Biochemist: The target is nucleotidyltransferase substrate binding protein HI0074 from Cellulosilyticum.

Target sequence: METTFCREGKSLSYAELTQMLGNMIEKNILGELDQEALEKFYLRLFETTYAKIRDYLELKNYKVVNYRQGLLTASQVKLITKPEVWYEALERKNLIDQGKTTDHLRRFIIDTYYEEMRVLLSVLGEK

Starting minibinder: MSKKEKEKEKRILEAKKEIKDIAFDKLKAKVRIVMSADRIKELKKKGKPEDEEEIKELEKVHNEAKADYKKYTKKYAEAKKELKEIEAE

This is the structural model for those sequences.
């Protein structure tokens, strides 16, 4: 089970997904991905991450009406500390949703987005 | 856009979705290959006799993942070819 990317029939938790991504980076799995797999994997990362942000904000009685507003609110309450990274992450998601290319996605995930996911995990106090 | 052109566009979108699904299955198989290999290496380095059954089970998982990866690699190539044929119609 520990060697499985995703458990059959169940979504990974945010903490599990973050750990899995770390393992994939360490083993250089991302470097060999077909573009379609990389993009689908990125969308999974973003949606799972954003769901945690939205859930936290709603638990704290903030109304979340769209992705951009949710990220702004998250920055204002210091749930995220580098809002420019998250705005770039949203832009990249939107390009993929539109069927457009987004340059250097692999490097963005490895060098930038993974660290922001780890920081968010720490702020949320999840293991 | 004519009825024929709308139907072709639908076929293109479905083919692209199939490619994405196959590519993701291929990724899942790759993860299993790498992670099982890493765990096997770790257990063999320790050399504990009580780990022999776990190693055998991991070798089975590893071999199944390699077979899956080969299968999805072939299916990925076939799906890409199918899309090109549809686009050329």
């Amino acid at each position: 089970m520990e060697t499985t990317f995703c458990r059959e029939g169940k979504s990974l938790s945010y903490a599990e997904l973050t750990q899995m991504l770390g393992n994939m980076i360490e083993k250089n799995i991302l470097g060999e991905l077909d573009q379609e797999a990389l993009e689908k994997f990125y969308l999974r990362l973003f949606e799972t991450t954003y769901a945690k942000i939205r859930d936290y904000l709603e638990l704290k009685n903030y109304k979340v009406v769209n992705y951009r507003q949710g990220l702004l609110t998250a920055s204002q309450v210091k749930l995220i500390t580098k809002p420019e990274v998250w705005y770039e992450a949203l832009e990249r998601k939107n390009l993929i949703d539109q069927g457009k290319t987004t340059d250097h996605l692999r490097r963005f995930i490895i060098d930038t987005y993974y660290e922001e996911m780890r920081v968010l995990l720490s702020v949320l106090g999840e293991k | 856009m004519s009825k024929k052109e709308k139907e072709k566009e639908k076929r293109i979108l479905e083919a692209k979705k199939e490619i994405k699904d196959i590519a993701f299955d291929k990724l899942k198989a790759k993860v299993r290959i790498v992670m099982s290999a890493d765990r096997i290496k770790e257990l063999k380095k320790k050399g504990k006799p009580e780990d022999e059954e776990e190693i055998k089970e991991l070798e089975k998982v590893h071999n199944e993942a390699k077979a899956d990866y080969k299968k999805y690699t072939k299916k990925y190539a076939e799906a890409k070819k199918e899309l090109k044929e549809i686009e050329a119609e």

Structural biologist: All structures and binding effects here come from a computer model, not from measurement.

Biochemist: What does K28S do to the binder?

Structural biologist: Lys28, on its first helix, has no steady contact with the target. Predicted binding is reduced, so the starting sequence remains the working design. Serine only grazes the target's Cys6 and Arg7, and the contacts don't explain the drop.

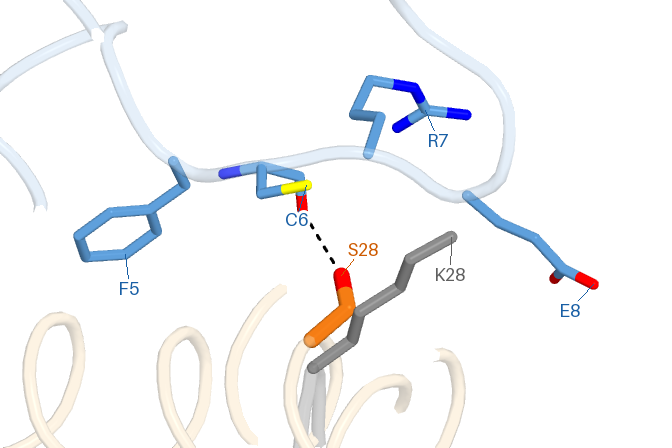
K28S near target Cys6 and Arg7, with the old side chain gray, the new one orange and target residues blue. Throughout, dashed lines are the polar contacts of just the one model drawn; the text goes by what most predictions agree on, which may be fewer bonds.

Biochemist: What about F24L+K30R, on the same helix?

Structural biologist: Phe24 rests against target Lys40, Phe41 and Arg44, while Lys30 brushes Ile29 and Glu32. This mutant is far less likely to bind, by the model, and has no reliable pose. Losing the aromatic ring is a plausible cause, though the swaps aren't separated.

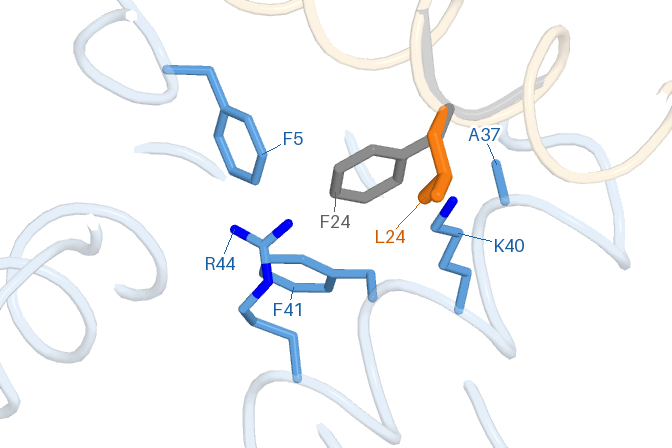
F24L overlaid on the working design's pose, with target Lys40, Phe41 and Arg44.

Biochemist: And V31Y?

Structural biologist: Val31, also on the first helix, touches target Met24 and Ile29. Predicted binding is improved, and this becomes the working design. Tyrosine lies against Met20, Asn23 and Met24 and hydrogen-bonds to Asn23, although the binder's Asp38 stops packing against target Lys27. The ring probably covers the methionines better, while its hydroxyl suits the polar asparagine.

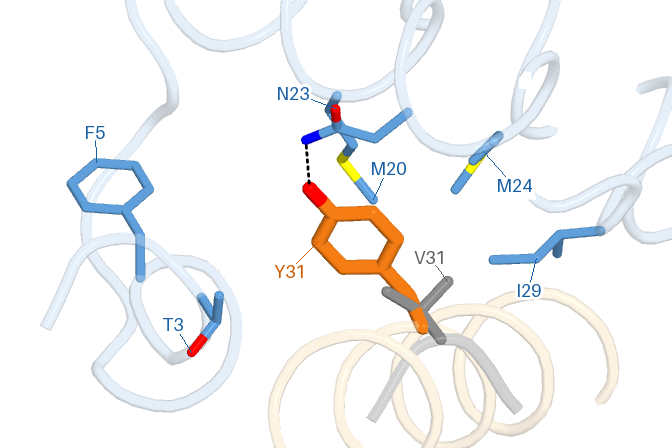
V31Y with target Met20, Asn23, Met24 and Ile29.

Biochemist: What if K30E reverses a charge?

Structural biologist: Lys30 only skims target Ile29. The swap is predicted to be neutral and isn't kept. Glutamate settles against Ile29, but neither residue forms a salt bridge, so charge may matter little here.

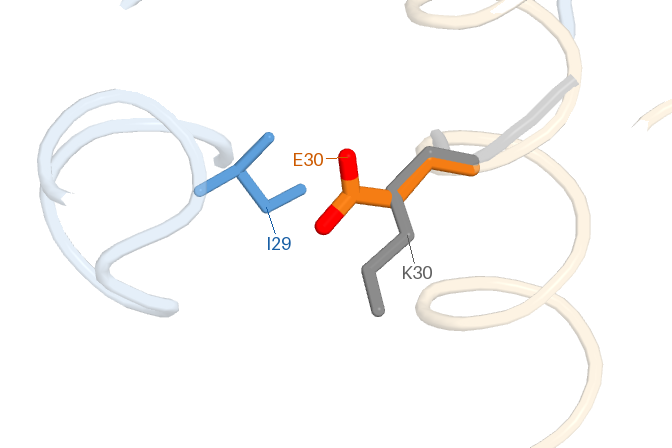
K30E beside target Ile29.

Biochemist: How does F24R fare?

Structural biologist: Phe24 sits against target Lys40 and Phe41. The mutant is expected to be a much weaker binder, and the model can't place it with confidence. Arginine probably fits the nonpolar contact with Phe41 poorly, and it brings positive charge toward Lys40.

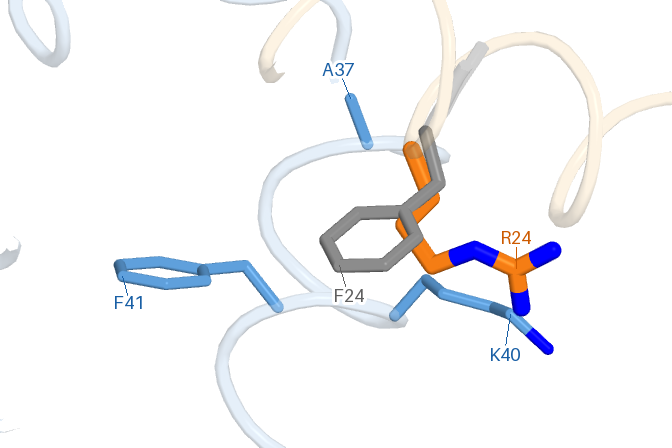
F24R overlaid on the working design's pose, with target Ala37, Lys40 and Phe41.

Biochemist: And D21E?

Structural biologist: Asp21, on the first helix, forms a salt bridge with target Lys40. Predicted binding is essentially unchanged, so aspartate stays. Glutamate makes the same bridge, suggesting that the flexible lysine accommodates either length.

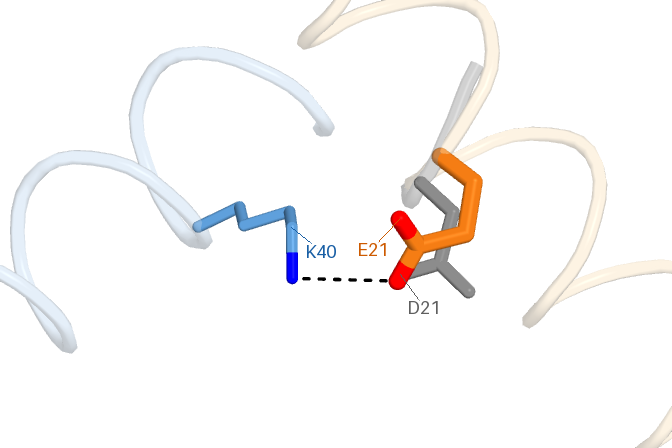
D21E beside target Lys40.

Biochemist: What happens with L27I+L58Q?

Structural biologist: Leu27, on the first helix, nestles against target Met24, Leu33 and Phe41. Leu58, on the second, just reaches Thr3. The pair is predicted to bind worse. Isoleucine keeps leucine's partners, glutamine makes no lasting contact, and the pose shifts. The binder's Ile19 and Lys20 leave target Glu36, Lys20 trades its bridge to Glu39 for one to Glu47, and Asp21 gains one to Arg44. Either swap might unsettle the fit.

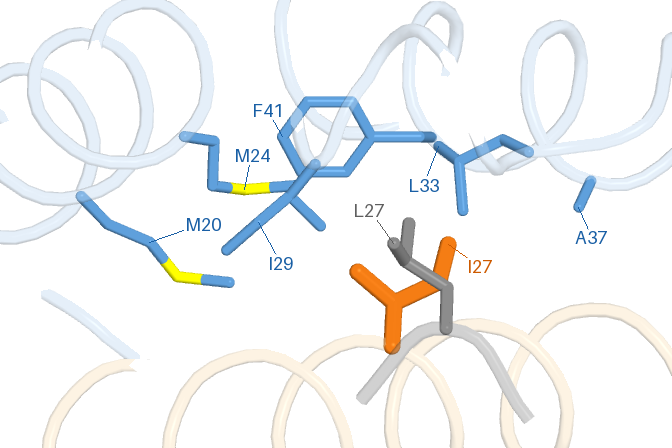
L27I among target Met24, Leu33 and Phe41.

Biochemist: And L27H+D68I?

Structural biologist: Leu27 occupies that same nonpolar patch, while Asp68, on the second helix, has no regular partner. The combination is predicted to be strongly deleterious, with no dependable pose. A polar histidine probably suits the patch badly, but D68I could contribute.

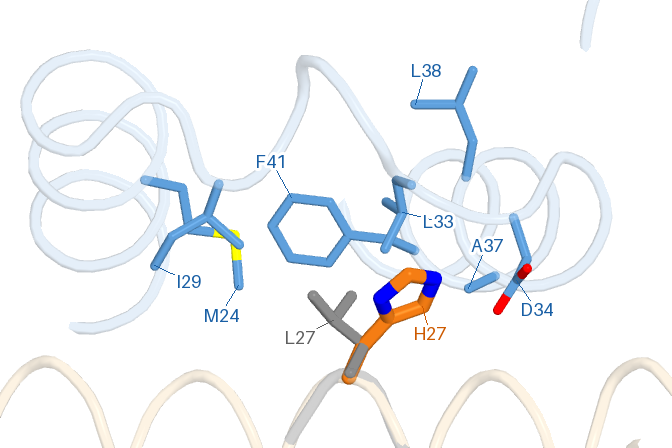
L27H overlaid on the working design's pose, with target Met24, Leu33 and Phe41.

Biochemist: What comes of A23K+V61K?

Structural biologist: Ala23, on the first helix, tucks against target Glu36 and Ala37. Val61, on the second, has no consistent target contact. Predicted binding is greatly reduced, and the pose is uncertain. Lysine may be too large for alanine's space, even with a glutamate nearby, though V61K may share the blame.

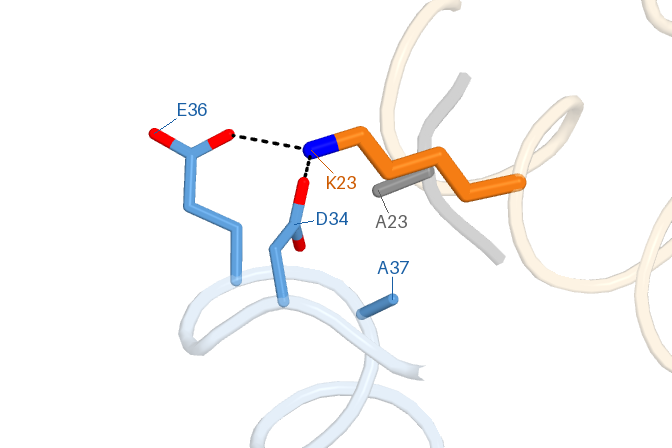
A23K near target Asp34, Glu36 and Ala37.

Biochemist: How about F24Q+M35F?

Structural biologist: Phe24 meets target Lys40 and Phe41, and Met35, further along the helix, meets Thr3 and Asn23. This mutant is predicted to bind far worse, and no convincing pose emerges. As with leucine and arginine at 24, losing the ring may be responsible, so M35F can't be judged on its own.

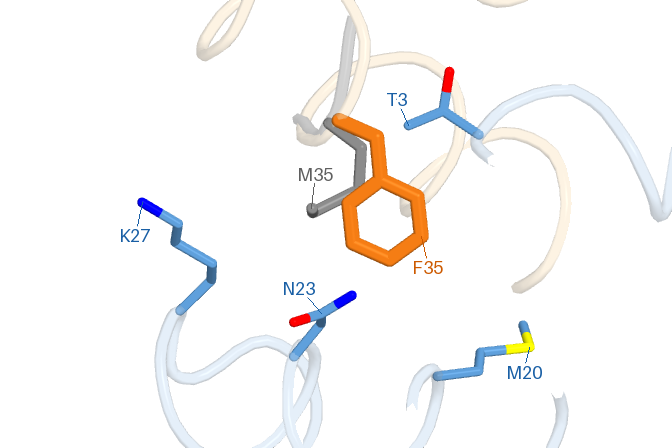
M35F overlaid on the working design's pose, with target Thr3, Met20, Asn23 and Lys27.

Biochemist: What does Y31V+Y76F do?

Structural biologist: Tyr31 covers target Met20, Asn23 and Met24, with a hydrogen bond to Asn23. Tyr76, on the second helix, lies against Asp34 and Glu36 and hydrogen-bonds to Glu36. The model makes this mutant much less likely to bind. Valine reaches only Met24, and phenylalanine keeps its packing but lacks the hydroxyl for Glu36. The reversion presumably gives up the earlier gain, and the lost bond at 76 may add to the cost.

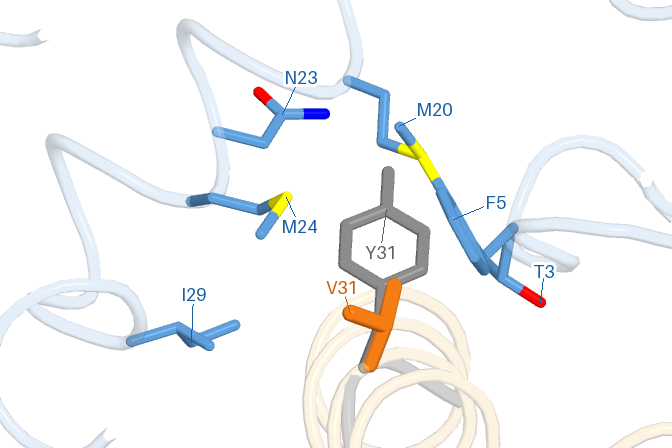
Y31V with target Met20, Asn23 and Met24.

Biochemist: And Y31S?

Structural biologist: This replaces the tyrosine lying across target Met20, Asn23 and Met24. Predicted binding is sharply reduced, and the model finds no trustworthy pose. Serine has a hydroxyl, but is probably too short to reach Asn23 or cover the methionines.

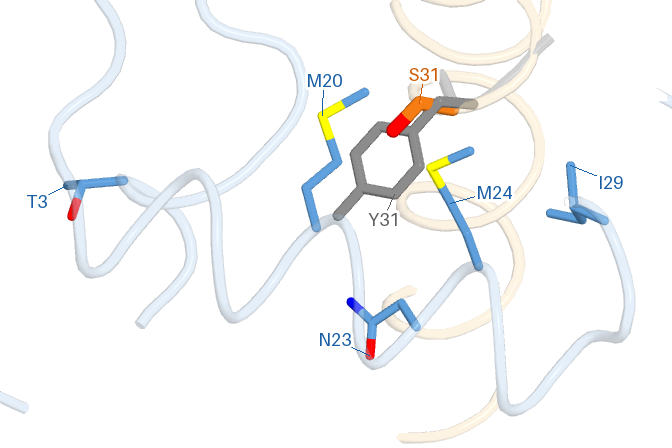
Y31S near target Met20, Asn23 and Met24.

Biochemist: What about L27I by itself?

Structural biologist: Leu27 contacts target Met24, Leu33 and Phe41. The swap is predicted to be deleterious. Isoleucine keeps those partners and adds Ala37, and the binder's Lys71 gains a bridge to target Glu8. However, the binder's Lys20 and Ala23 lose Glu36, and Lys26 loses its bridge to Asp34. Branching next to the backbone may change how the helix sits, so shape seems to matter as well as hydrophobicity.

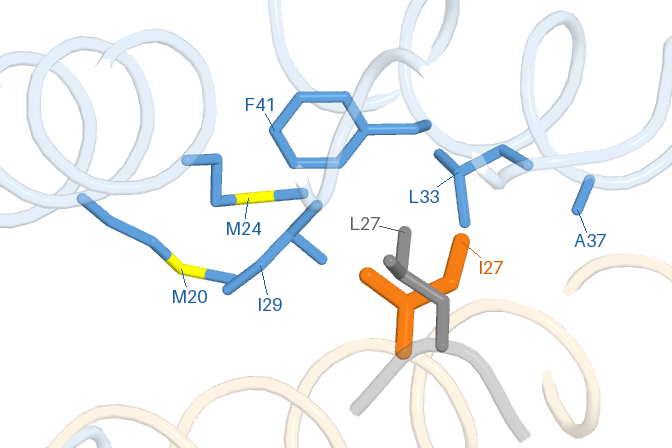
L27I with target Met24, Leu33, Ala37 and Phe41.

Biochemist: What happens with K28Y+E42K?

Structural biologist: In the working design, Lys28 touches target Cys6, while Glu42, on the same helix, has no stable target contact. The mutant is expected to be a stronger binder, and both swaps are carried forward. Tyr28 hydrogen-bonds to the Cys6 backbone and lies along the loop from Cys6 to Gly9, also reaching Leu12 and Met20. The binder's Phe24 picks up Gly9, and Lys20 packs against Glu39 and Lys40. Lys42 finds no partner. The ring may anchor the loop, but without either swap alone the credit stays with the pair.

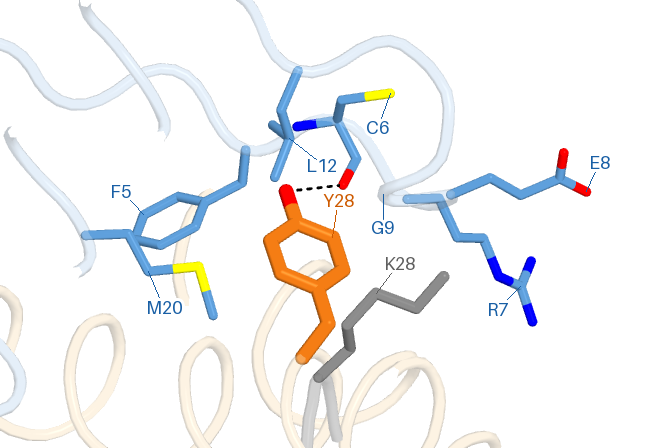
K28Y with target Cys6, Arg7, Glu8, Gly9, Leu12 and Met20.

Biochemist: And L27N+D38E?

Structural biologist: Leu27 now touches target Met20, Met24, Leu33, Ala37 and Phe41. Asp38, on the same helix, packs against Lys27 and forms a salt bridge with it. Predicted binding is much reduced. Asparagine retains only Leu33 and Ala37, while glutamate keeps the bridge without the packing. The binder's Arg32 gains a hydrogen bond to the Phe5 backbone, but Lys20 and Tyr76 lose contact with target Lys40 and Asp34, respectively. A polar group in the nonpolar patch is the likelier cause, though it isn't isolated.

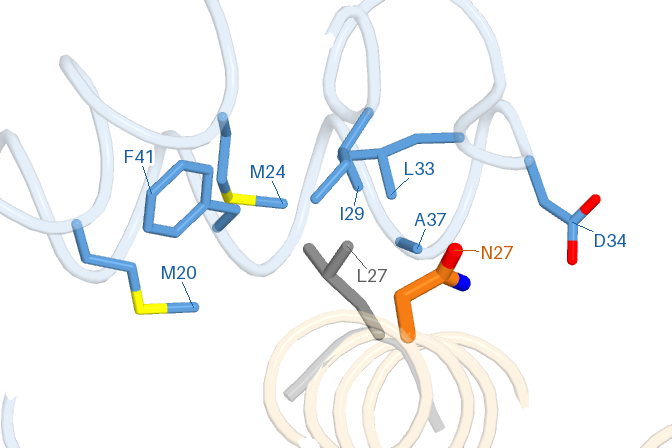
L27N among target Met20, Met24, Leu33, Ala37 and Phe41.

Biochemist: How does V61I fare?

Structural biologist: Val61 now leans on target Phe5. The mutant is predicted to bind about as well, so valine stays. Isoleucine also meets Phe5, and the binder's Tyr31 and Met35 gain contact with Thr3. Either nonpolar side chain seems adequate.

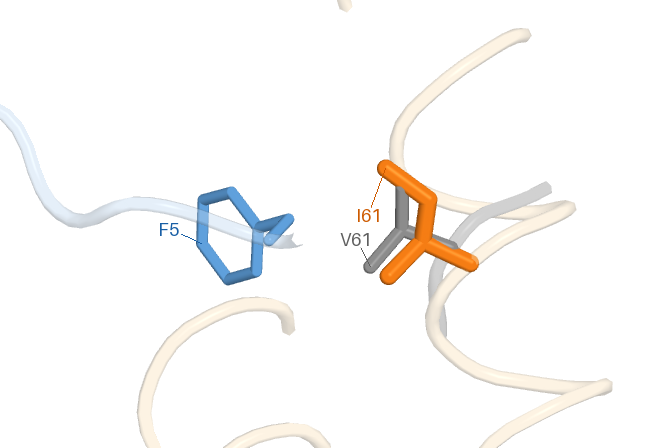
V61I beside target Phe5.

Biochemist: Which design comes out best overall?

Structural biologist: The one carrying K28Y+V31Y+E42K. It is predicted to bind far better than the start, with a confidently modelled interface.

Final sequence: MSKKEKEKEKRILEAKKEIKDIAFDKLYAKYRIVMSADRIKKLKKKGKPEDEEEIKELEKVHNEAKADYKKYTKKYAEAKKELKEIEAE

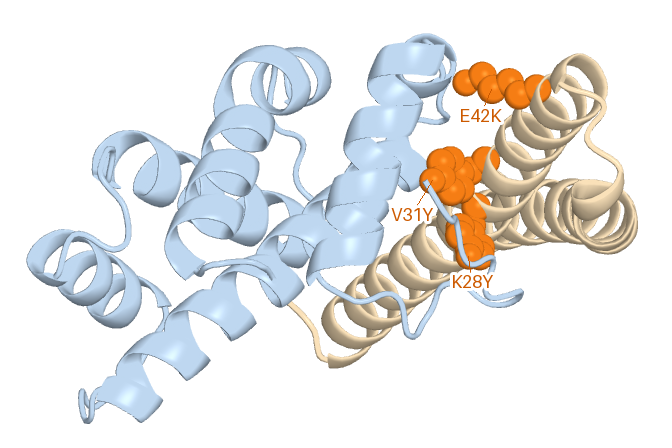
The final complex, with the target pale blue, the binder pale orange and side chains that differ from the start as orange spheres.

Biochemist: So what does this target want from a binder?

Structural biologist: The predictions favor a helix presenting large nonpolar and aromatic side chains: Phe24 against target Lys40 and Phe41, Leu27 among Met24, Leu33 and Phe41, and Tyr31 across Met20 and Met24 with its hydroxyl at Asn23. Tyr28 along the Cys6 loop also looks useful, though it appears only with E42K.

Around that core, the model keeps a small Ala23, Tyr76 bonded to target Glu36, and nonpolar residues at 58 and 61 against Phe5. The binder's Asp21 and Asp38 face target lysines, while Lys20, Lys26 and Lys80 face acids, though most of these bridges are untested individually.

Positions 21, 30 and 61 tolerate the single swaps tried, without predicted gain. The predictions argue against losing the ring at 24, shrinking 31, or putting serine at 28 or isoleucine at 27. More tentatively, since the evidence comes from paired swaps, they disfavor polar residues at 27 and bulk at 23.